# Reading a Nanobody's Grip on a PapI-Family Regulator

## The target's helical face

What does the binder see when it meets this target? Mostly helix: a patch of greasy side chains and small residues, with charged and polar groups around it and a strand and loops at its edge. The target is a FaeA/PapI family transcriptional regulator from Enterobacteriaceae, and the binder is a nanobody. Both are numbered sequentially along the chains shown here.

Target sequence: MTSLFNMIDANRDNLSNSSGSILQGKMHTVLMVVCGAGEEGLTTREIAELSDMSVYAARNWLLKLEEEGHIYKSSRPRNTTWHVILR

Starting nanobody: QVQLQESGGGLVQAGGSLRLSCAASGRTDGIGVLGWFRQAPGTEREFVAAIFRSGGVTYYADSVKGRFTISIDKAKNTVYLQMNSLKPEDTAVYYCAAIAKLPSGRYSRYWGQGTQVTVSS

Predicted starting complex, target first:
């Protein structure tokens, strides 16, 4: 991922407006996968498989999506699942 | 399984419009989200837009925001991409995609075969 996120920040106010924060194609692919799940959510491994990427790459995108306020994680005693924040 | 069939691609001049359709068939009850991706020669497939099957919530790539509109006819299990103010850089094969929960409880991702959109200057 080259400088695409920097371009979003520098030339648009979408990053200062959390509702308008839109990130590049691979991050949106991960977001779409999370959006496809029901209330049970998906684990990072499930998201990686559905996004056709490594668990490491998927985790990095999920952390960025969480930081941007698009998703949240729910930690049950046995596993962590990712869920869309609906607004 | 889910089968996805795109239609509506073609040749259009810059500034023109096209509407793509993607009909979902088969085990469609488990579909939670549908969307569009595109791939130009020599590039990776990139996200364009997505919509919850329930409707109402949409996401767009920055490059198409304000020009493209995704919508869904839930009764027909058909998603649309209205493409306005088309530019030569929108030239690509457009793929429909869906994420669906199977009867087993597992999730799967499905792709259509793609439809060509060519925008001439």
């Amino acid at each position: 991922m080259t400088s695409l996120f920097n371009m979003i920040d520098a030339n648009r106010d979408n990053l200062s407006n959390s509702s308008g924060s839109i990130l590049q194609g691979k991050m949106h692919t991960v977001l779409m996968v999370v959006c496809g799940a029901g209330e049970e959510g998906l684990t990072t491994r499930e998201i990686a498989e559905l996004s056709d990427m490594s668990v490491y790459a998927a985790r990095n995108w999920l952390l960025k999506l969480e930081e941007e306020g698009h998703i949240y994680k729910s930690s049950r005693p046995r596993n962590t699942t990712w869920h869309v924040i609906l607004r | 399984q889910v089968q996805l069939q795109e239609s509506g691609g073609g040749l259009v001049q810059a500034g023109g419009s096209l509407r793509l359709s993607c009909a979902a068939s088969g085990r469609t009850d488990g579909i939670g989200v549908l969307g569009w991706f595109r791939q130009a020669p020599g590039t990776e497939r990139e996200f364009v837009a997505a919509i919850f099957r329930s409707g109402g919530v949409t996401y767009y790539a920055d490059s198409v925001k304000g020009r493209f509109t995704i919508s869904i006819d839930k009764a027909k299990n058909t998603v649309y991409l209205q493409m306005n103010s088309l530019k030569p850089e929108d030239t690509a094969v457009y793929y429909c995609a869906a994420i669906a929960k199977l009867p087993s409880g597992r999730y799967s991702r499905y792709w259509g075969q793609g439809t060509q959109v060519t925008v001439s200057s």

On the target, M32, V33, C35 and G36 lie in helix, as does L50; A37, G38, E40 and L42 lie in loops, V84 in a strand, and L86 in a loop. The binder reaches them with its three variable loops, CDR1, CDR2 and CDR3, helped by framework residues such as F37 and F47.

Every structure here is a computer model, and computation alone judged whether a change strengthens, weakens or preserves binding. Whether any of these designs binds in reality is unknown. Each round alters the best design so far, which we call the template.

## CDR3 near A37 and L50

Rate I99N with Y107I, two CDR3 substitutions: do they help, hurt, or leave things neutral? They hurt, and the predicted loss is large, so the template stays. In the template, I99 packs against the target's V33 and G36, while Y107 touches A37, E40, L42 and L50 and hydrogen-bonds to E40 and the backbone of G38. The variant has no reliable modelled placement, so its new contacts can't be read. Isoleucine cannot make tyrosine's side-chain hydrogen bonds, which may contribute, but the pair can't be separated.

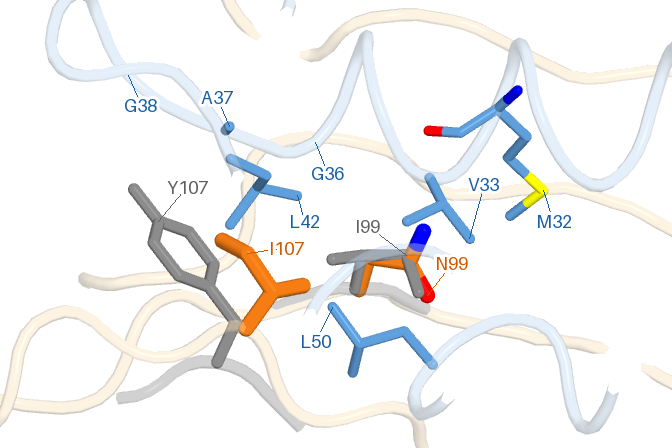
Close-up of I99N and Y107I laid onto the earlier design's pose, with old side chains gray, new ones orange, and the target's M32, V33, G36, A37, G38, L42 and L50 blue. These views use one predicted model apiece and draw its polar contacts as dashes; the text follows the consensus of the predictions, so the two can differ.

True or false: the variant with F52L in CDR2 and Y107L in CDR3 binds the target less tightly than the template does? True, and by a wide predicted margin; the template is kept. F52 packs on the target's C35, V84 and L86, but L52 keeps only C35. L107 still packs on A37, L42 and L50, and adds G36, yet both hydrogen bonds disappear and the whole pose shifts. Perhaps greasy contact alone is not enough at 107, though F52L may share the blame.

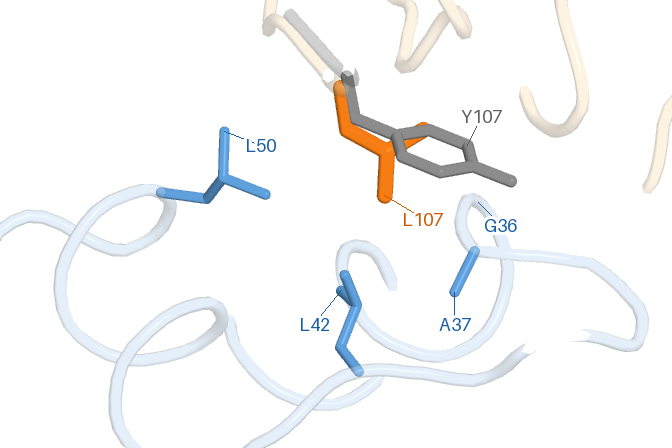
Close-up of Y107L, with the old binder laid onto the new pose and the target's G36, A37, L42 and L50 shown.

## CDR1 and the flanks of CDR2 and CDR3

Would the G32L, G35Y variant, altered twice in CDR1, be preferred over the template for engaging the target? No; the template is predicted to bind far better, and it remains. Both glycines sit close to the target with only slight contact, G32 beside C35 and G36, G35 beside M32. The variant yields no dependable placement. Leucine and tyrosine are much larger than glycine, so crowding is a fair inference, but which substitution matters more is open.

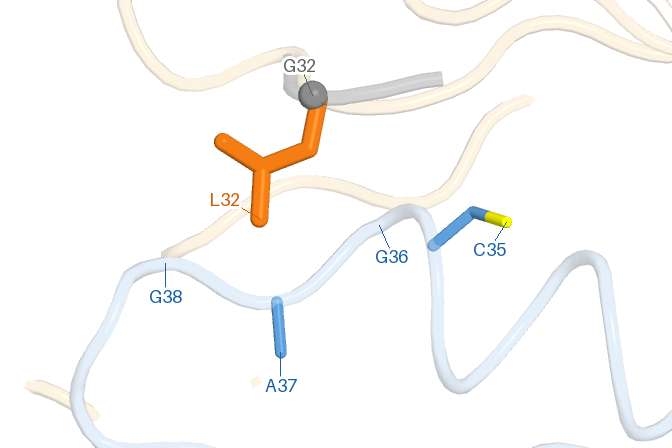
Close-up of G32L laid onto the earlier design's pose, beside the target's C35, G36, A37 and G38.

Would swapping the template for the variant with Y59R in CDR2 and R109K in CDR3 improve our hit against the target? No, the prediction is a severe setback, and the template holds. Y59 packs on the target's L31 and C35; R109 packs on L50 and hydrogen-bonds to its backbone. The model can't place the variant with confidence. R109K preserves the positive charge, whereas Y59R puts a charge beside greasy residues, a possible but unproven cause.

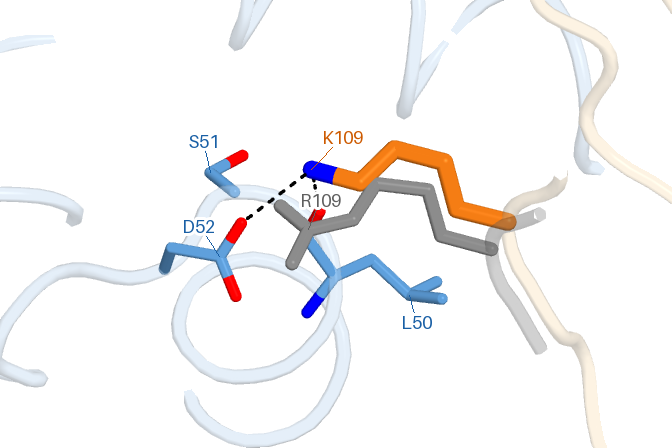
Close-up of R109K with the target's L50, S51 and D52.

## CDR2 near C35 and L86

Would F52K be considered an affinity-maturing change? Yes, it is predicted to mature affinity, and the variant becomes the new template. F52 packs on the target's C35, V84 and L86. K52 gives up V84, keeps the other two, and gains a hydrogen bond to the backbone of C35. A plausible reading is that lysine's long chain can pack while its polar end finds a partner, something phenylalanine's side chain cannot offer.

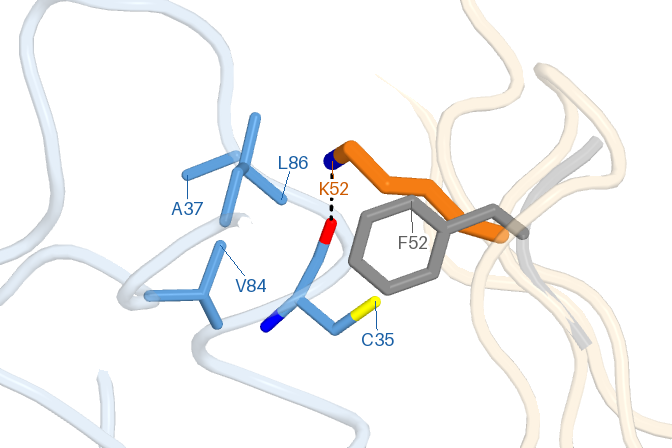
Close-up of F52K with the target's C35, A37, V84 and L86.

Rate V57Y with Y59H, both in CDR2: helpful, hurtful, or neutral? Helpful, according to the prediction, and both substitutions are carried forward. V57 only grazes the target's L86, while Y57 packs on C35, V84 and L86. At 59, tyrosine's packing on L31 and C35 gives way to histidine's packing on H28, L31 and M32, plus a hydrogen bond to H28. The larger side chain at 57 probably accounts for its wider contact, but the gain belongs to the pair.

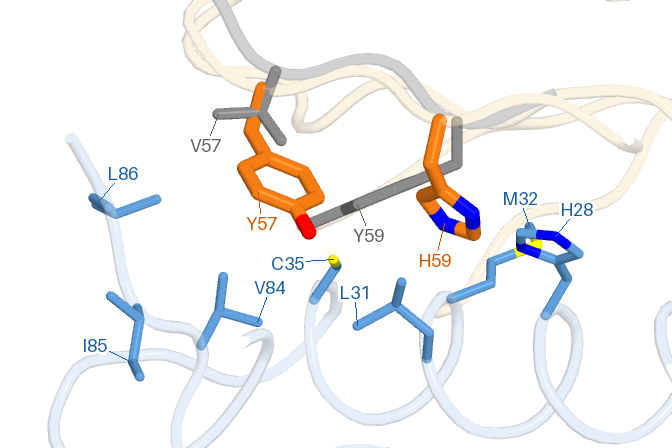
Close-up of V57Y and Y59H with the target's H28, L31, M32, C35, V84, I85 and L86.

True or false: the K52E variant binds the target less tightly than the template does? True, it is expected to bind less tightly, so K52 stays. K52 hydrogen-bonds to the backbone of the target's C35 and packs on C35 and L86. E52 merely brushes C35, and elsewhere Y107 loses its bond to the backbone of G38. Glutamate is shorter than lysine and oppositely charged; its shorter reach may explain the lost contact.

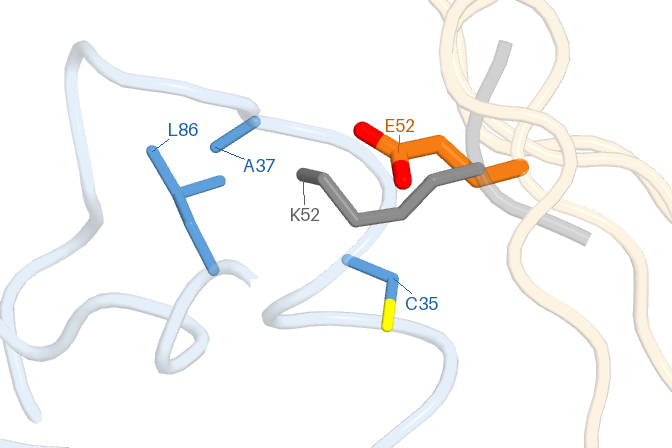
Close-up of K52E with the target's C35, A37 and L86.

## Between CDR3 and CDR2

Would the R109A variant be preferred over the template for engaging the target? No; neither is predicted to bind better, and the template is retained. R109's packing on the target's L50 and its hydrogen bond to that residue's backbone shrink to a light touch from A109. Binder residue F47 also loses G25, and D62 loses its hydrogen bond to Q24. K52, however, gains a bond to the backbone of A37, which may offset some of the loss.

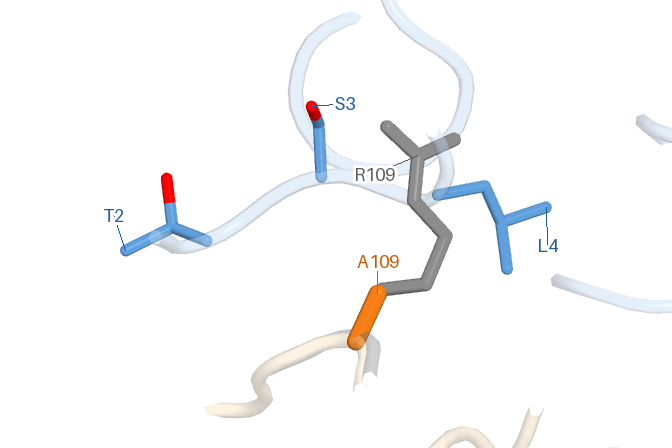
Close-up of R109A, with the old binder laid onto the new pose and the target's T2, S3 and L4 shown.

Would swapping the template for the Y57F variant improve our hit against the target? No, it's a lateral change by prediction, and Y57 is kept. Tyrosine and phenylalanine pack on the same target residues, C35, V84 and L86. Phenylalanine is simply tyrosine without the hydroxyl, so that group seems to matter little here. Two contacts elsewhere do vanish, K52's packing on C35 and D62's hydrogen bond to Q24, without a clear predicted penalty.

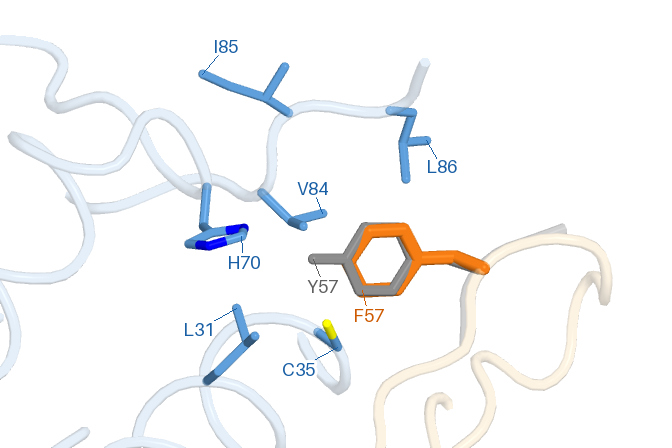
Close-up of Y57F with the target's L31, C35, H70, V84, I85 and L86.

Would A98F together with Y107S, both in CDR3, be considered an affinity-maturing change? No, the pair is predicted to erode affinity badly, and the template stands. Y107 packs on the target's A37, L42 and L50 and hydrogen-bonds to E40 and the backbone of G38; S107 only skims L42 and L50. A98 lightly touches M32, and F98 finds no lasting contact. Serine is probably too small to fill tyrosine's role. In CDR2, Y57 loses L86, and H59 trades its bond to H28's side chain for one to H28's backbone.

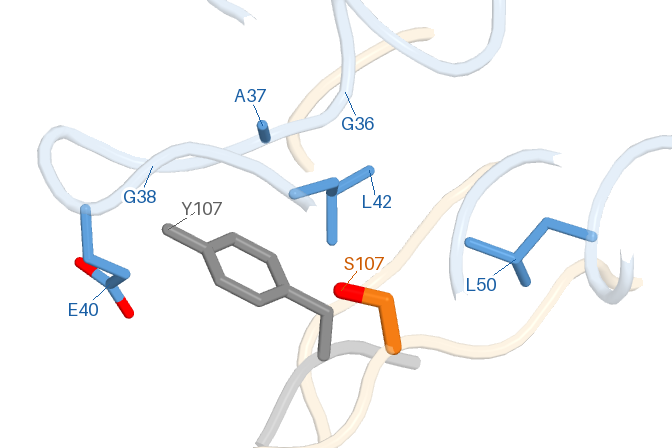
Close-up of Y107S with the target's G36, A37, G38, E40, L42 and L50.

Rate Y57I: does it help, hurt, or come out neutral? Neutral, as far as the prediction can tell, and Y57 remains in the template. I57 drops the target's C35 but still packs on V84 and L86. Meanwhile K52 gains packing on V84 and a hydrogen bond to the backbone of A37. With Y57F also level, greasy bulk appears sufficient here, aromatic or not.

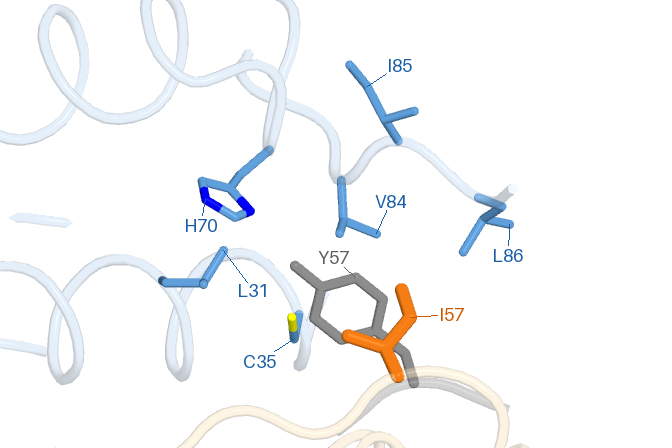
Close-up of Y57I with the target's L31, C35, H70, V84, I85 and L86.

True or false: the variant with K52W in CDR2 and S108F in CDR3 binds the target less tightly than the template does? True, and the predicted drop is large; the template survives. W52 packs on the target's L86 but loses C35, including the hydrogen bond to its backbone. Residue 108 barely meets L50 either way. Y57 also loses L86, and H59 loses M32. Tryptophan's bulk may suit this spot poorly, but S108F can't be cleared of blame.

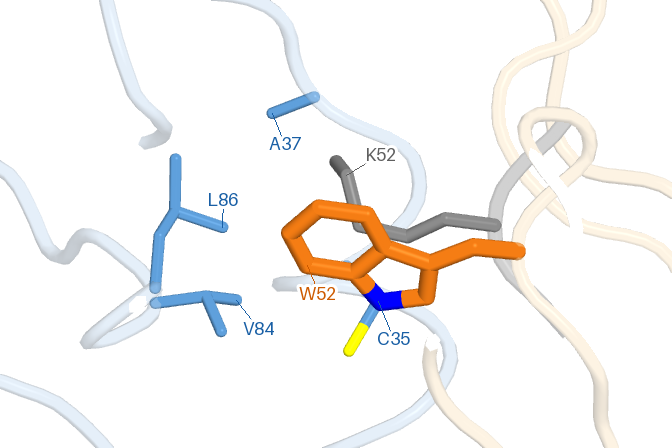
Close-up of K52W with the target's C35, A37, V84 and L86.

Would the A98G, Y107W variant, changed twice in CDR3, be preferred over the template for engaging the target? No; the template is predicted to bind much better, and it stays. Here the contacts make a puzzle. W107 packs on the target's G36, A37, E40, L42 and L50, more residues than Y107 touches, and keeps the hydrogen bond to E40. It loses the one to the backbone of G38. Residue 98 only grazes M32 before and after. Tryptophan may be too large here, but the contacts don't fully explain so steep a fall.

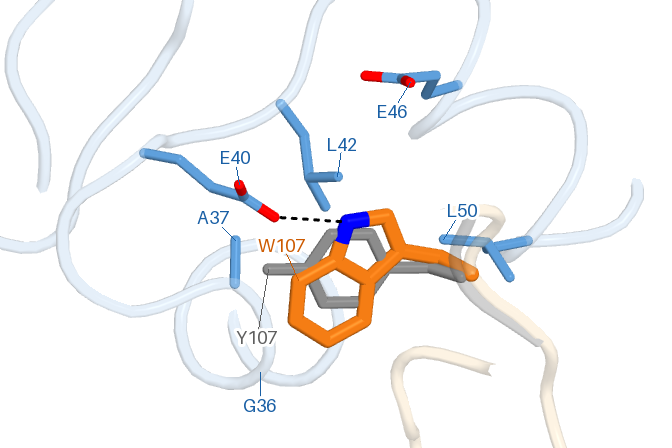
Close-up of Y107W, with the old binder laid onto the new pose and the target's G36, A37, E40, L42, E46 and L50 shown.

Would swapping the template for the Y107F, R109H variant, another CDR3 pair, improve our hit against the target? No, it is a major setback in the prediction, and the template continues. No trustworthy placement emerges, so the new contacts are unknown. Phenylalanine keeps tyrosine's ring but lacks the hydroxyl, and so cannot make its side-chain hydrogen bonds to the target's E40 and G38 backbone. That loss is a reasonable suspect, though R109H changes at the same time.

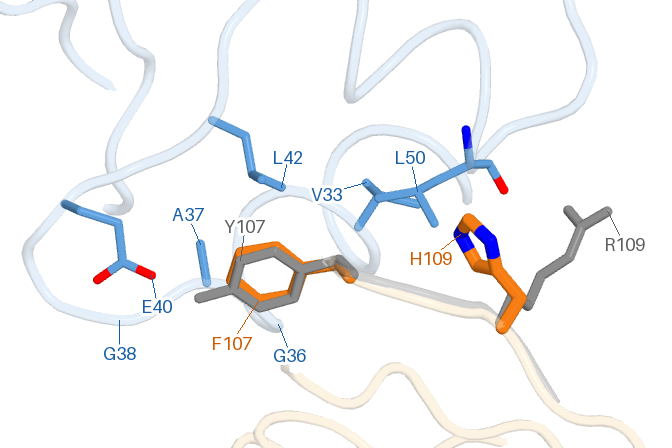
Close-up of Y107F and R109H laid onto the earlier design's pose, with the target's V33, G36, A37, G38, E40, L42 and L50.

## CDR1 and the tip of CDR2

Would V33S in CDR1 with G55R in CDR2 be considered an affinity-maturing change? Yes, the pair is predicted to mature affinity, and it enters the template. V33 packs on the target's M32, C35 and G36; S33 keeps C35 and hydrogen-bonds to the backbones of M32 and G36. G55 has no steady contact, while R55 packs on L86. K52 also gains V84 and a bond to the backbone of A37. Serine's polarity plausibly suits exposed backbone, but the two substitutions share the credit.

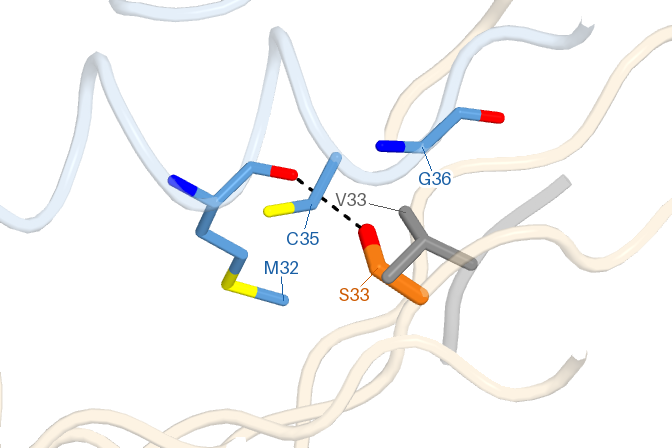
Close-up of V33S with the target's M32, C35 and G36.

Rate G32Y, a single CDR1 substitution: helpful, hurtful, or neutral? Hurtful, with a large predicted loss, so G32 stays. The glycine lies lightly against the target's C35 and G36, and the tyrosine variant has no dependable placement. As with leucine in the earlier pair, a bulky side chain replaces almost nothing, and lack of room is the likely reason.

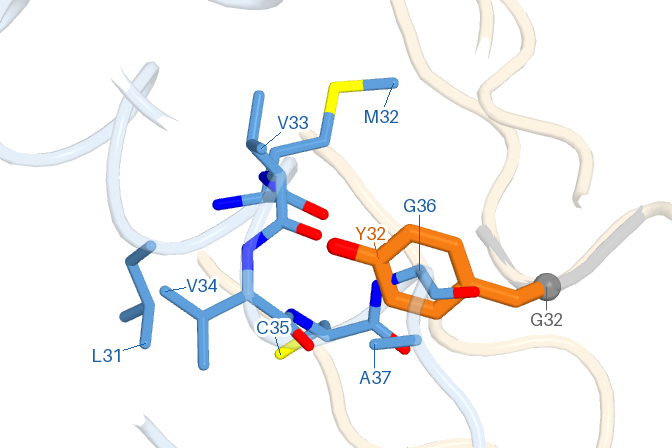
Close-up of G32Y laid onto the earlier design's pose, with the target's L31, M32, V33, V34, C35, G36 and A37.

## CDR3 again, and the H28 side

True or false: the I99Q variant binds the target less tightly than the template does? True, far less tightly by prediction, and I99 is retained. Yet Q99 still packs on the target's V33 and G36 and even adds a hydrogen bond to V33's backbone. Nearby, Y107 loses packing on E40, and R109 loses L50. Placing a polar side chain against a greasy neighbor may cost more than the new bond repays.

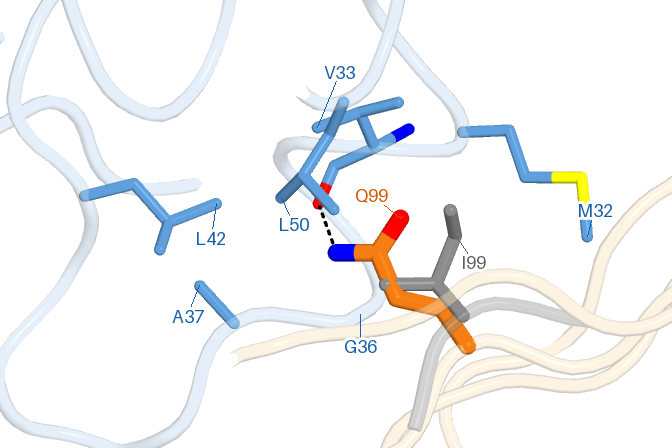
Close-up of I99Q with the target's M32, V33, G36, A37, L42 and L50.

Would the R109Y variant be preferred over the template for engaging the target? No; the template is predicted to bind better, and it is kept. Y109 leaves the target's L50 and packs on M32 instead. Y57 gains a hydrogen bond to H70, but F37 loses T29 and Y107 loses E40. Losing R109's own contacts can't be the whole story, because R109A loses them too and comes out level. Tyrosine's bulk may be what disturbs its neighbors.

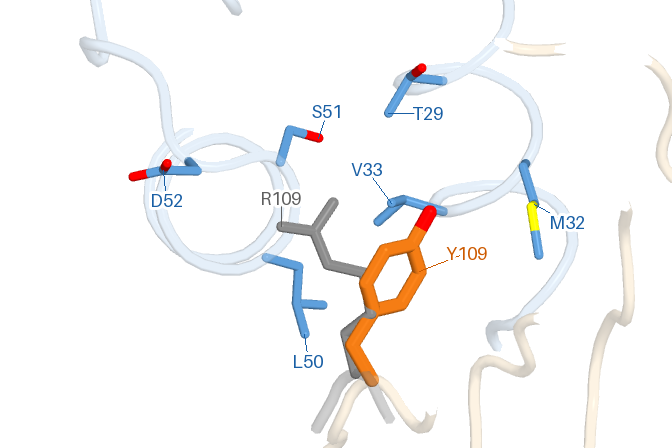
Close-up of R109Y with the target's T29, M32, V33, L50, S51 and D52.

Would swapping the template for the variant with L34R in CDR1 and H59Y in CDR2 improve our hit against the target? No, a setback is predicted, and the template is unchanged. Residue 34 barely meets the target's M32 either way. Y59 packs on H28, L31 and M32 just as H59 does, and replaces the bond to H28's side chain with bonds to the backbones of H28 and M32. Elsewhere I99 gains M32, but F47 loses it, and Y60's backbone loses its hydrogen bond to H28. These mixed contacts don't settle the cause.

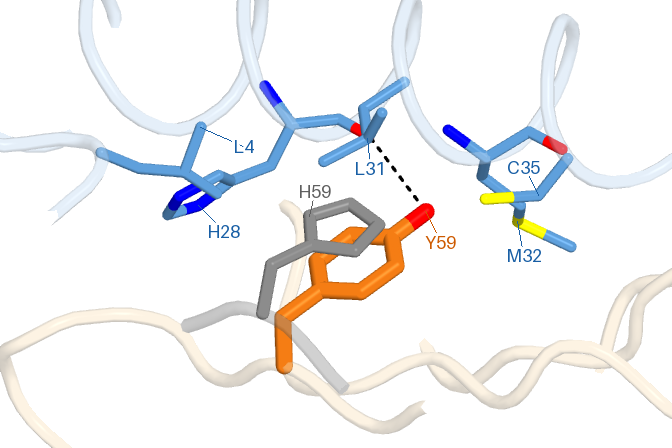
Close-up of H59Y with the target's L4, H28, L31, M32 and C35.

The best design overall is therefore the template with V33S, F52K, G55R, V57Y and Y59H, predicted to bind far better than the starting nanobody.

Final design: QVQLQESGGGLVQAGGSLRLSCAASGRTDGIGSLGWFRQAPGTEREFVAAIKRSRGYTHYADSVKGRFTISIDKAKNTVYLQMNSLKPEDTAVYYCAAIAKLPSGRYSRYWGQGTQVTVSS

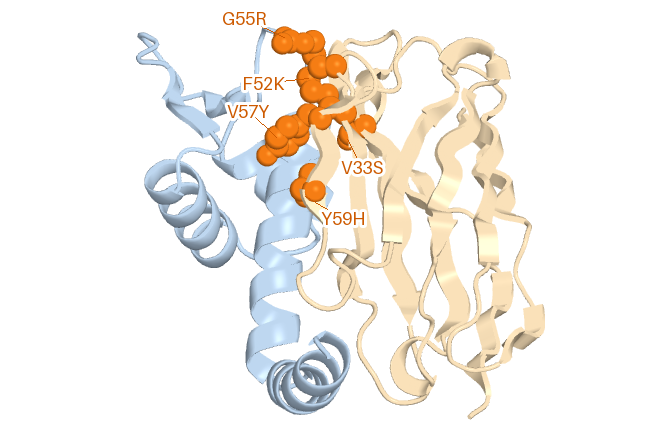
The whole final complex, with the target pale blue, the binder pale orange, and the side chains that differ from the start shown as orange spheres.

## What this target wants from a binder

What do the predictions favor? In CDR3, a tyrosine at 107, which packs near A37, L42 and L50 while hydrogen-bonding to E40 and the backbone of G38. Every replacement tried there falls far behind, although each arrives with a partner, so the case is strong but not isolated. At 99, they favor greasy isoleucine against V33 and G36; glutamine alone is costly. Position 109 is more forgiving: alanine holds level, but tyrosine does not.

In CDR2, lysine suits 52, where it combines packing with hydrogen bonds to backbone; glutamate is worse, and leucine and tryptophan fail in pairs. Position 57 accepts tyrosine, phenylalanine or isoleucine, so greasy bulk matters more than a hydroxyl. Histidine at 59 and arginine at 55 belong to winning pairs, and their separate worth is unknown. The same doubt applies to serine at 33 in CDR1.

What should be avoided? Bulk at 32, above all, where glycine appears to be needed, and polar side chains at 99. The final model also shows F37 and F47 packing near M32, and salt bridges from K101 to E40 and from R106 to E49. No round tests those four positions, so keeping them is a sensible default rather than a demonstrated rule.